The starting design is an 88-residue helical minibinder that lies against a co-chaperone DjlA N-terminal domain-containing protein from a Gammaproteobacteria bacterium. Every structure and outcome here is a prediction, obtained by evaluating modelled complexes rather than by measurement.

Target sequence: MTRTGSGRPEMLGRLLDKLKAPETAEESPDHLLALAAAALLLEVAWADHDIADDELTLIETQLREQFGLTDSEVQALVAASREAHQDSVGVYGYTRTINEAFDEARKFELVTALWRLALADDGLHRYEEHTIRKIAELLYLSHSRFIEAKLRAKRDV

Starting binder: MSLEEEIEELEEMLREIQDELQNDPNLSEEERRELAIIKLIAMAVLMLARYLERQRRRGRPPENLEEFRRKYRAVRRYYLRFLRRRRQ

Co-folded model of the target and the binder:
């Protein structure tokens, strides 16, 4: 129930309404969704191009600061996604799952939520905009809907 | 429970979810979306678990395995709750 400054609970809560449970001392639904969103971003980023070390440092900083992930979570996700990419395992598993289960409206909501995370506090980093655009393309969301999602996220921030 | 056993349970959960998404004609659209969200979370938790197990095998055991286990328990709880609602 306690709000955190890093988790942006209100922005993620709309996606999480069905998963909400009474507060426990353990793991919040908002945090688990942030973890999954980070994994999706990393999957697409690695599939799009080889990520240089200085790009990885920037991504690590954003995952900590804008997604609210712990240092250990960031280290593990980045390392795991690099290893999965190098072994050619699980390419686009996240986008495939979304395409199989979400209609257009829910894909739009997901992309809007990714924009909210990316825009929180410090504005947009160029890496995140490119990766979110690629995600929207892989989800078959039109360019106009991609722009609409960005504009909606900016109003909500 | 060992990390290897937790990985096996996550893998089984993911197989069950995928089968339901592909083969259960009685899933509502709302249920399909809820299952997909649980699946996405479980995939991320499995990614963490596999990384931690690989580090352990390389002689670098994780310093705080409890952080992972909170996530494992949470995603298992969400799936079990989903299953209970459907059986009502």

The binder's second helix supplies most of the interface. Its L40 rests on target Y94, T97 and I98, its I41 on target L32 and L33, and its M47, L48 and Y51 along the target helix bearing A76, L77 and A80. From the third helix, binder K71 and R73 form salt bridges to target glutamates. Each mutant is compared with the baseline, the best design so far, and its substitutions are numbered along the binder.

The first mutant combines M43->A and M47->F, and it comes out far behind in the prediction. Alanine at 43 stays on target Y94 but gives up G93, while the ring at 47 spreads from target A80 onto L77, S81 and A84. The binder shifts, and its Q18 loses a hydrogen bond to target E100. Moving bulk from one helical turn to the next may unseat the helix.

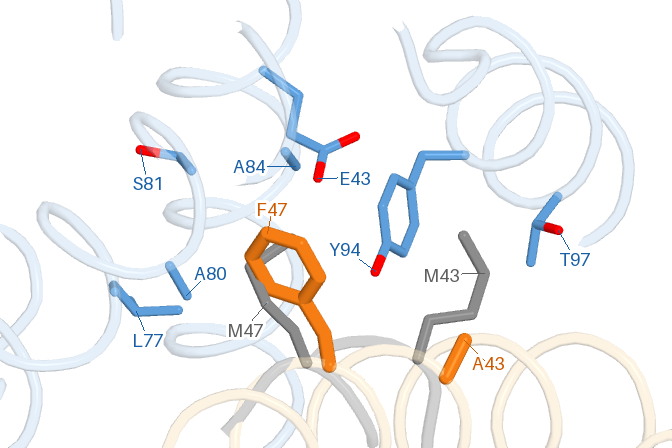
M47->F and M43->A near target L77, A80 and Y94, with old side chains gray, new ones orange and target residues blue. Throughout, dashed lines are the polar contacts of just the one model drawn; the description keeps to bonds found in a majority of the models.

With Y51->R and R85->P, predicted affinity is much lower. Binder Y51 lies over target A76, A79 and A80, whereas R85 has no steady partner. The mutant cannot be placed with confidence. Arginine may be a poor cover for those alanines, and proline could also disturb the end of the third helix.

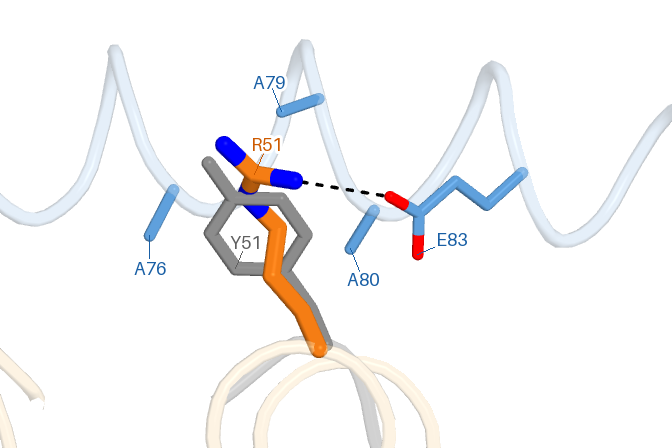
Y51->R beside target A76, A79, A80 and E83.

The pair R32->Q and I41->L is computed to be strongly unfavorable. Binder R32 only grazes target E100 and A101, while I41 sits against target L32 and L33. No reliable pose emerges, and the old contacts do not explain so large an effect from such mild substitutions.

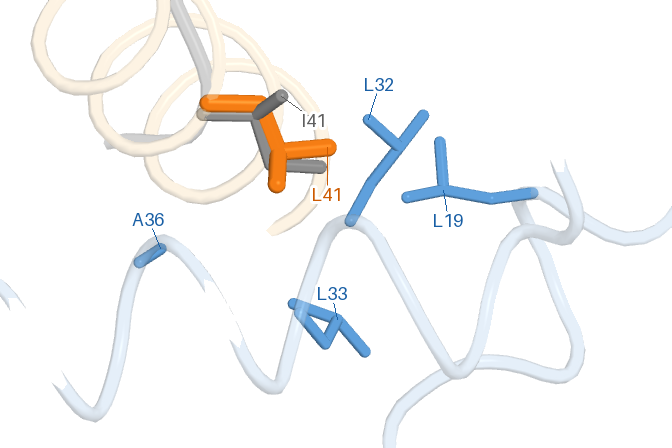
I41->L, laid onto the baseline pose, with target L19, L32, L33 and A36.

Next come I41->F and M47->P, which put the mutant ahead in the prediction. Phenylalanine keeps target L32 and L33, plausibly covering them with a broader nonpolar face. Proline keeps target A80 and adds L77. It usually strains a helix, but its compact ring may let this one settle closer, and binder M43 gains a backbone hydrogen bond to target Y94. Neither substitution can be credited alone, and both enter the baseline.

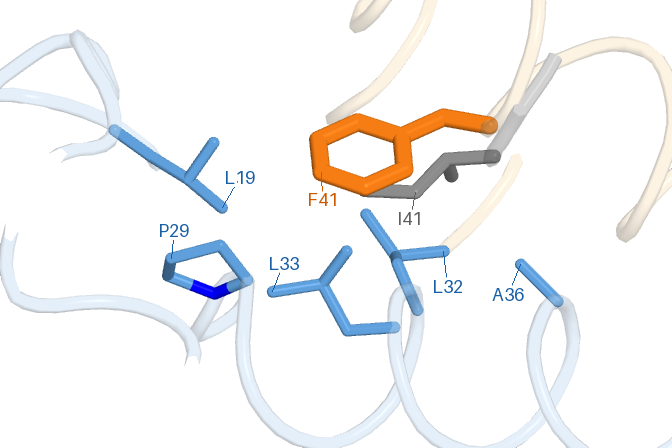
I41->F among target P29, L32, L33 and A36.

Predicted affinity drops sharply for A44->D with Y51->K. In the baseline, binder A44 tucks against target L35 and A36, and Y51 lies on target Q75 and A76. The model finds no dependable arrangement for the mutant. Burying a carboxylate among nonpolar groups is probably costly, and lysine takes away the flat ring at 51.

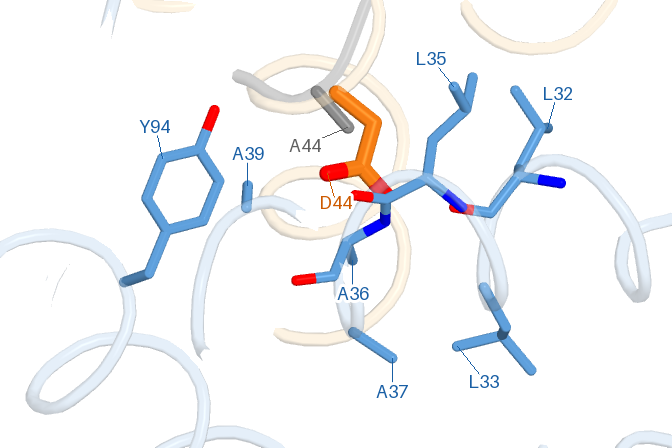
A44->D, laid onto the baseline pose, with target L35, A36, A39 and Y94.

A mutant carrying P47->Y and R54->Y falls well behind in the prediction. Tyrosine at 47 retains target L77 and A80, reaches A39 and hydrogen-bonds to target E43. Tyrosine at 54 trades a salt bridge with target E83 for a glancing touch. The added contacts bring no net benefit, perhaps because a large ring at 47 crowds the interface.

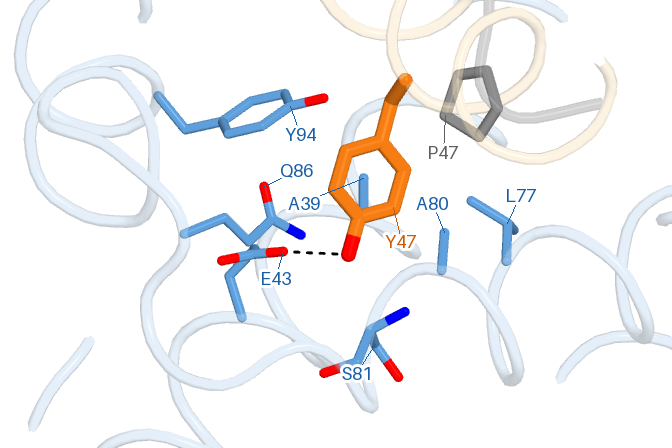
P47->Y with target A39, E43, L77 and A80.

E34->K together with R54->Q leaves predicted affinity about the same, and the baseline stays. Binder position 34 has no steady target contact with either charge. Glutamine at 54 drops the salt bridge to target E83, so that bridge appears dispensable. This points toward position 47 as the likelier problem in the previous mutant.

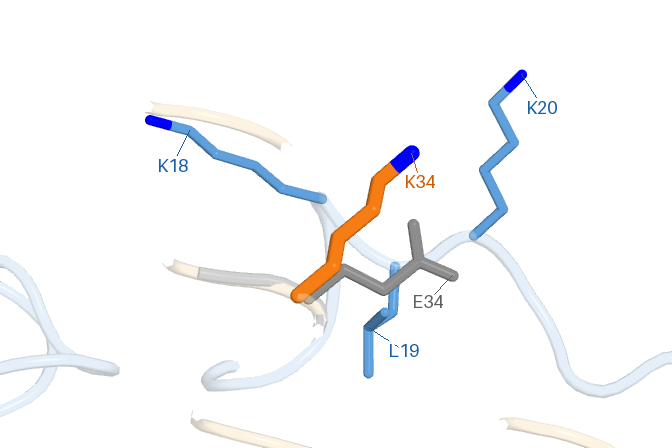
E34->K near target K18, L19 and K20.

P47->F paired with L48->Y is computed to be highly unfavorable. Baseline P47 meets target L77 and A80, and L48 leans on target E73. With adjacent aromatic rings in their place, the binding mode becomes uncertain, possibly because there is too little room against this target helix.

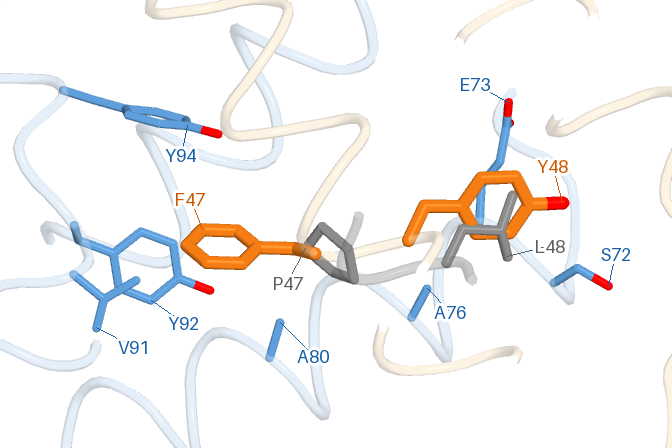
P47->F and L48->Y with target S72, E73, A76, A80 and Y94.

When P47->F is combined with R81->H, predicted affinity is again far lower. The phenylalanine leaves target L77 and lies over A80, S81 and A84, and binder M43 loses its backbone hydrogen bond to target Y94. Histidine at 81 extends from target P22 to K20 and A21. Every mutant with an aromatic at 47 has trailed, suggesting a poor fit, although each carries a second substitution.

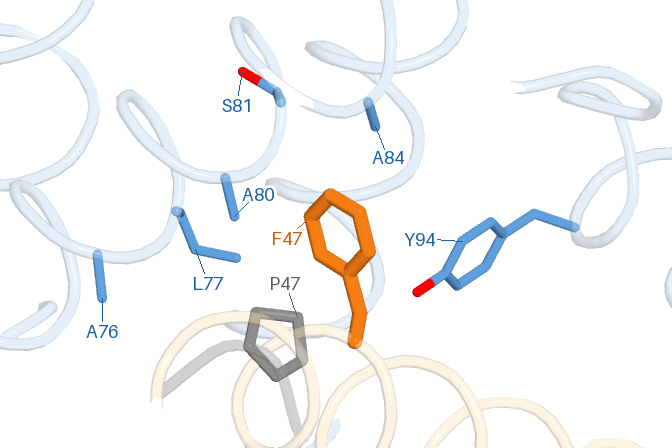
P47->F with target L77, A80, S81 and A84.

The prediction puts L48->Q with K71->I far behind the baseline. Binder L48 contacts target E73, while K71 runs along target E27, H31, L32 and L35 and forms a salt bridge with E73. The mutant has no trustworthy pose. A polar amide at 48 or a branched side chain at 71 could each upset the fit.

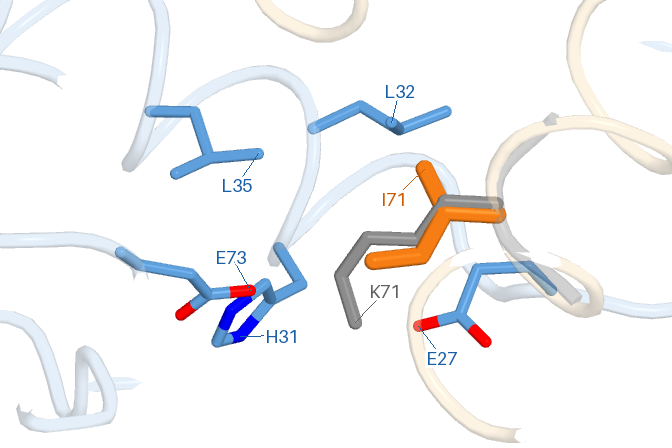
K71->I, laid onto the baseline pose, with target E27, H31, L32, L35 and E73.

For I37->K and F41->H, the computed effect is strongly unfavorable. Lysine at 37 keeps target A101 but loses L19. Histidine at 41 keeps target L32 but exchanges L33 for E27, and the binder moves. Both substitutions bring polar groups to a largely hydrophobic surface, which probably makes it harder to bury.

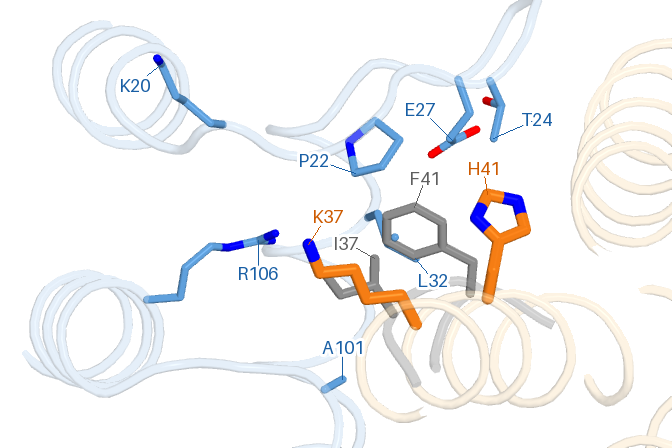
F41->H and I37->K with target E27, L32, A101 and R106.

L40->S with R77->F gives much lower predicted affinity. Binder L40 nestles among target A36, Y94, T97, I98 and F102, but serine reaches only T97. Phenylalanine at 77 gains the target stretch from P22 to A25, and the pose changes. Those peripheral contacts seem unable to make up for an emptied hydrophobic pocket.

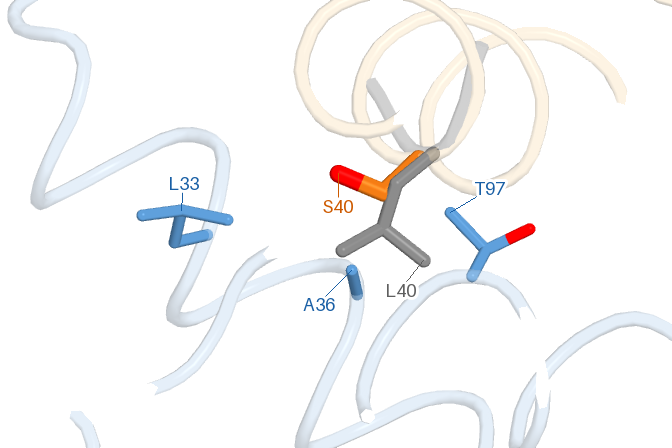
L40->S, with the old binder laid onto the new pose, beside target L33, A36 and T97.

The mutant with N64->S and R73->Q comes out level in the prediction and is not carried forward. Serine in the binder's loop preserves the hydrogen bond that asparagine makes to target S72. Glutamine at 73 gives up the salt bridge to target E26, another charge pair that apparently contributes little.

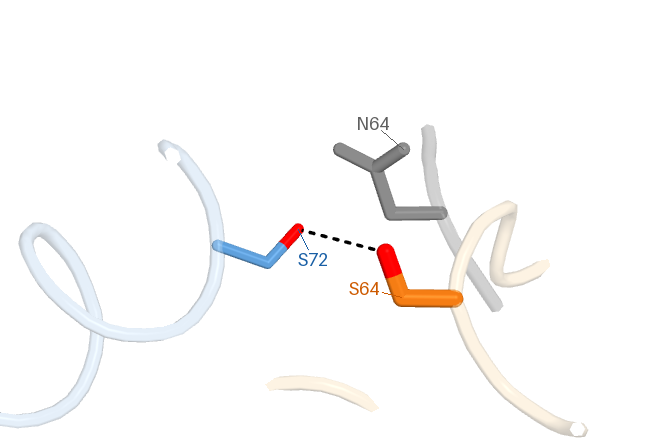
N64->S next to target S72.

R77->M and R81->N are computed to be roughly neutral, so the baseline is unchanged. Binder R77 only brushes target A25 and E26, whereas methionine rests on P22 and A25. Asparagine at 81 loosens the contact with target P22. This edge seems tolerant, which makes the substitutions at 40 and 47 the likelier culprits in the earlier mutants involving 77 and 81.

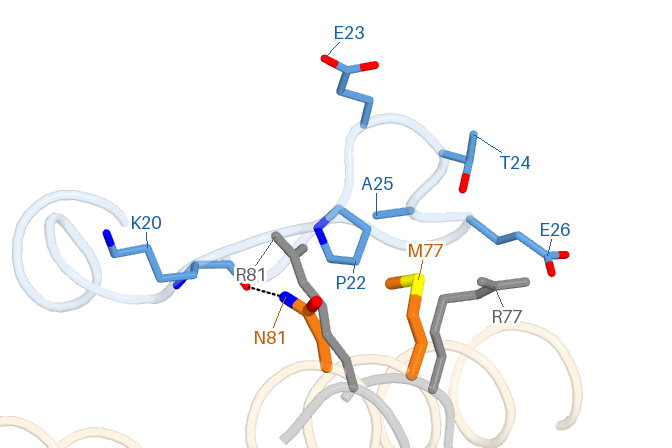
R77->M and R81->N along target K20, P22, A25 and E26.

Combining R33->N with A74->K sends the mutant far behind in the prediction. Binder R33 skims the target from E100 to D103, and A74 sits against target E27. No convincing pose is found. Lysine might be expected to suit a glutamate, but there may be no space for it where alanine fits, and the contacts leave the cause open.

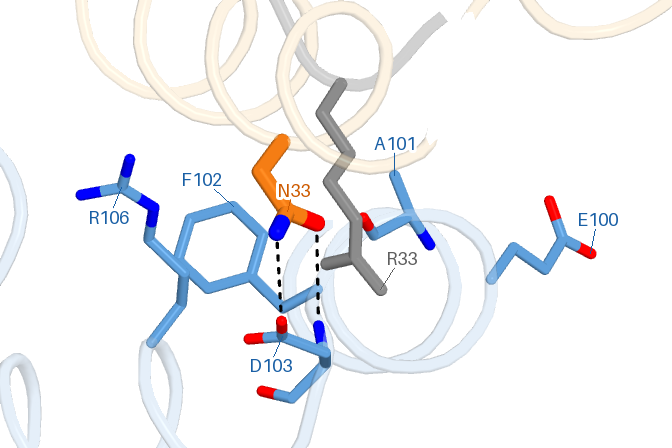
R33->N near target E100, A101, F102 and D103.

With L40->F and F41->Y, predicted affinity is far lower. Phenylalanine at 40 keeps the leucine's partners and adds target L33, while tyrosine at 41 adds target P29 to L32 and L33. However, the binder shifts and its P47 loses target L77 and A80. Extra bulk here may lever the helix away farther along.

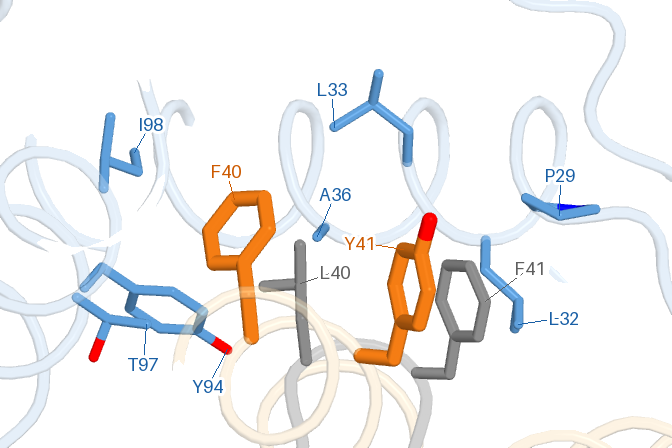
L40->F and F41->Y among target P29, L32, L33, Y94 and I98.

I37->M and K71->S yield higher predicted affinity. Methionine leaves target L19, keeps A101 and reaches F102 and R106, as a flexible, uncharged chain plausibly can. Serine gives up the salt bridge to target E73 and makes only faint contact. Nearby, binder E63 gains a backbone hydrogen bond to target S72, and binder N64 and E67 meet target T70, so a smaller residue at 71 may let the loop approach. Their separate effects are unknown, and both join the baseline.

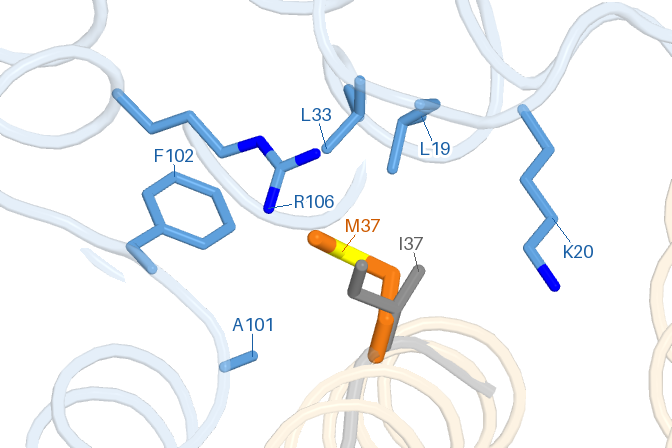
I37->M with target L19, A101, F102 and R106.

F41->L plus A44->N is computed to be very unfavorable. Leucine holds only target L32, losing P29 and L33. Asparagine leaves target L35 and A36 for L77 and a hydrogen bond to Y94. The binder is displaced, and its E63 and N64 lose contacts with target S72. As with aspartate, a larger polar group at 44 probably fits poorly in the alanine's niche.

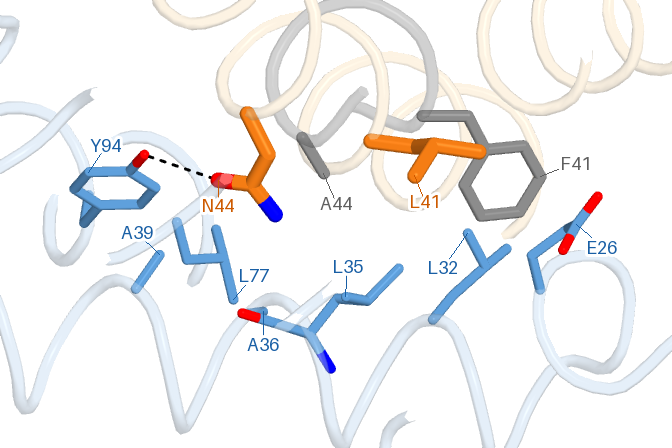
A44->N and F41->L with target L32, L35, A36, L77 and Y94.

The best design overall carries I37->M, I41->F, M47->P and K71->S. It comes out far ahead of the start in the prediction, with a confidently modelled interface.

Final binder: MSLEEEIEELEEMLREIQDELQNDPNLSEEERRELAMIKLFAMAVLPLARYLERQRRRGRPPENLEEFRRSYRAVRRYYLRFLRRRRQ

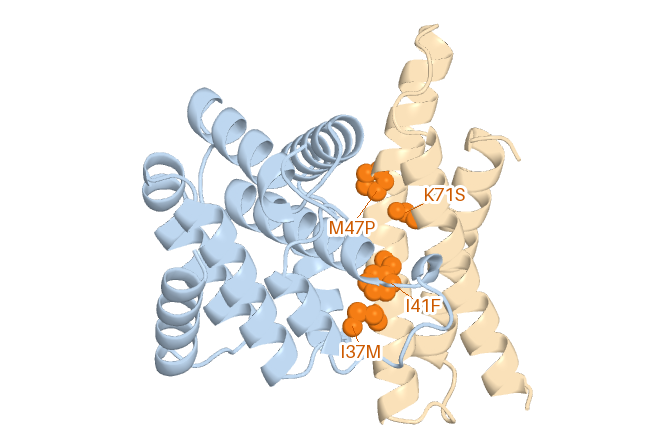
The whole final complex, with the target pale blue, the binder pale orange and side chains that differ from the start as orange spheres.

The predictions favor a closely fitted, mostly nonpolar second helix, with the caveat that every substitution is tested in a pair. At its center, they favor leucine at binder 40 in the pocket lined by target Y94, I98 and F102, phenylalanine at 41 over target L32 and L33, and alanine at 44 against target L35 and A36. On the flanks, they favor methionine at 37 toward target F102 and at 43 on target Y94, with compact proline at 47, leucine at 48 and tyrosine at 51 along the target helix around A76. A small serine at binder 71 accompanies closer loop contact with target T70 and S72.

The salt bridges from binder 54 and 73 look expendable, and positions 34, 64, 77 and 81 tolerate some change. The predictions argue against aromatics at 47, shrinking or enlarging the leucine at 40, and polar or charged replacements at 37, 41, 44, 48 and 51. New local contacts are a poor guide here, since they often come with a displaced helix and lower predicted affinity.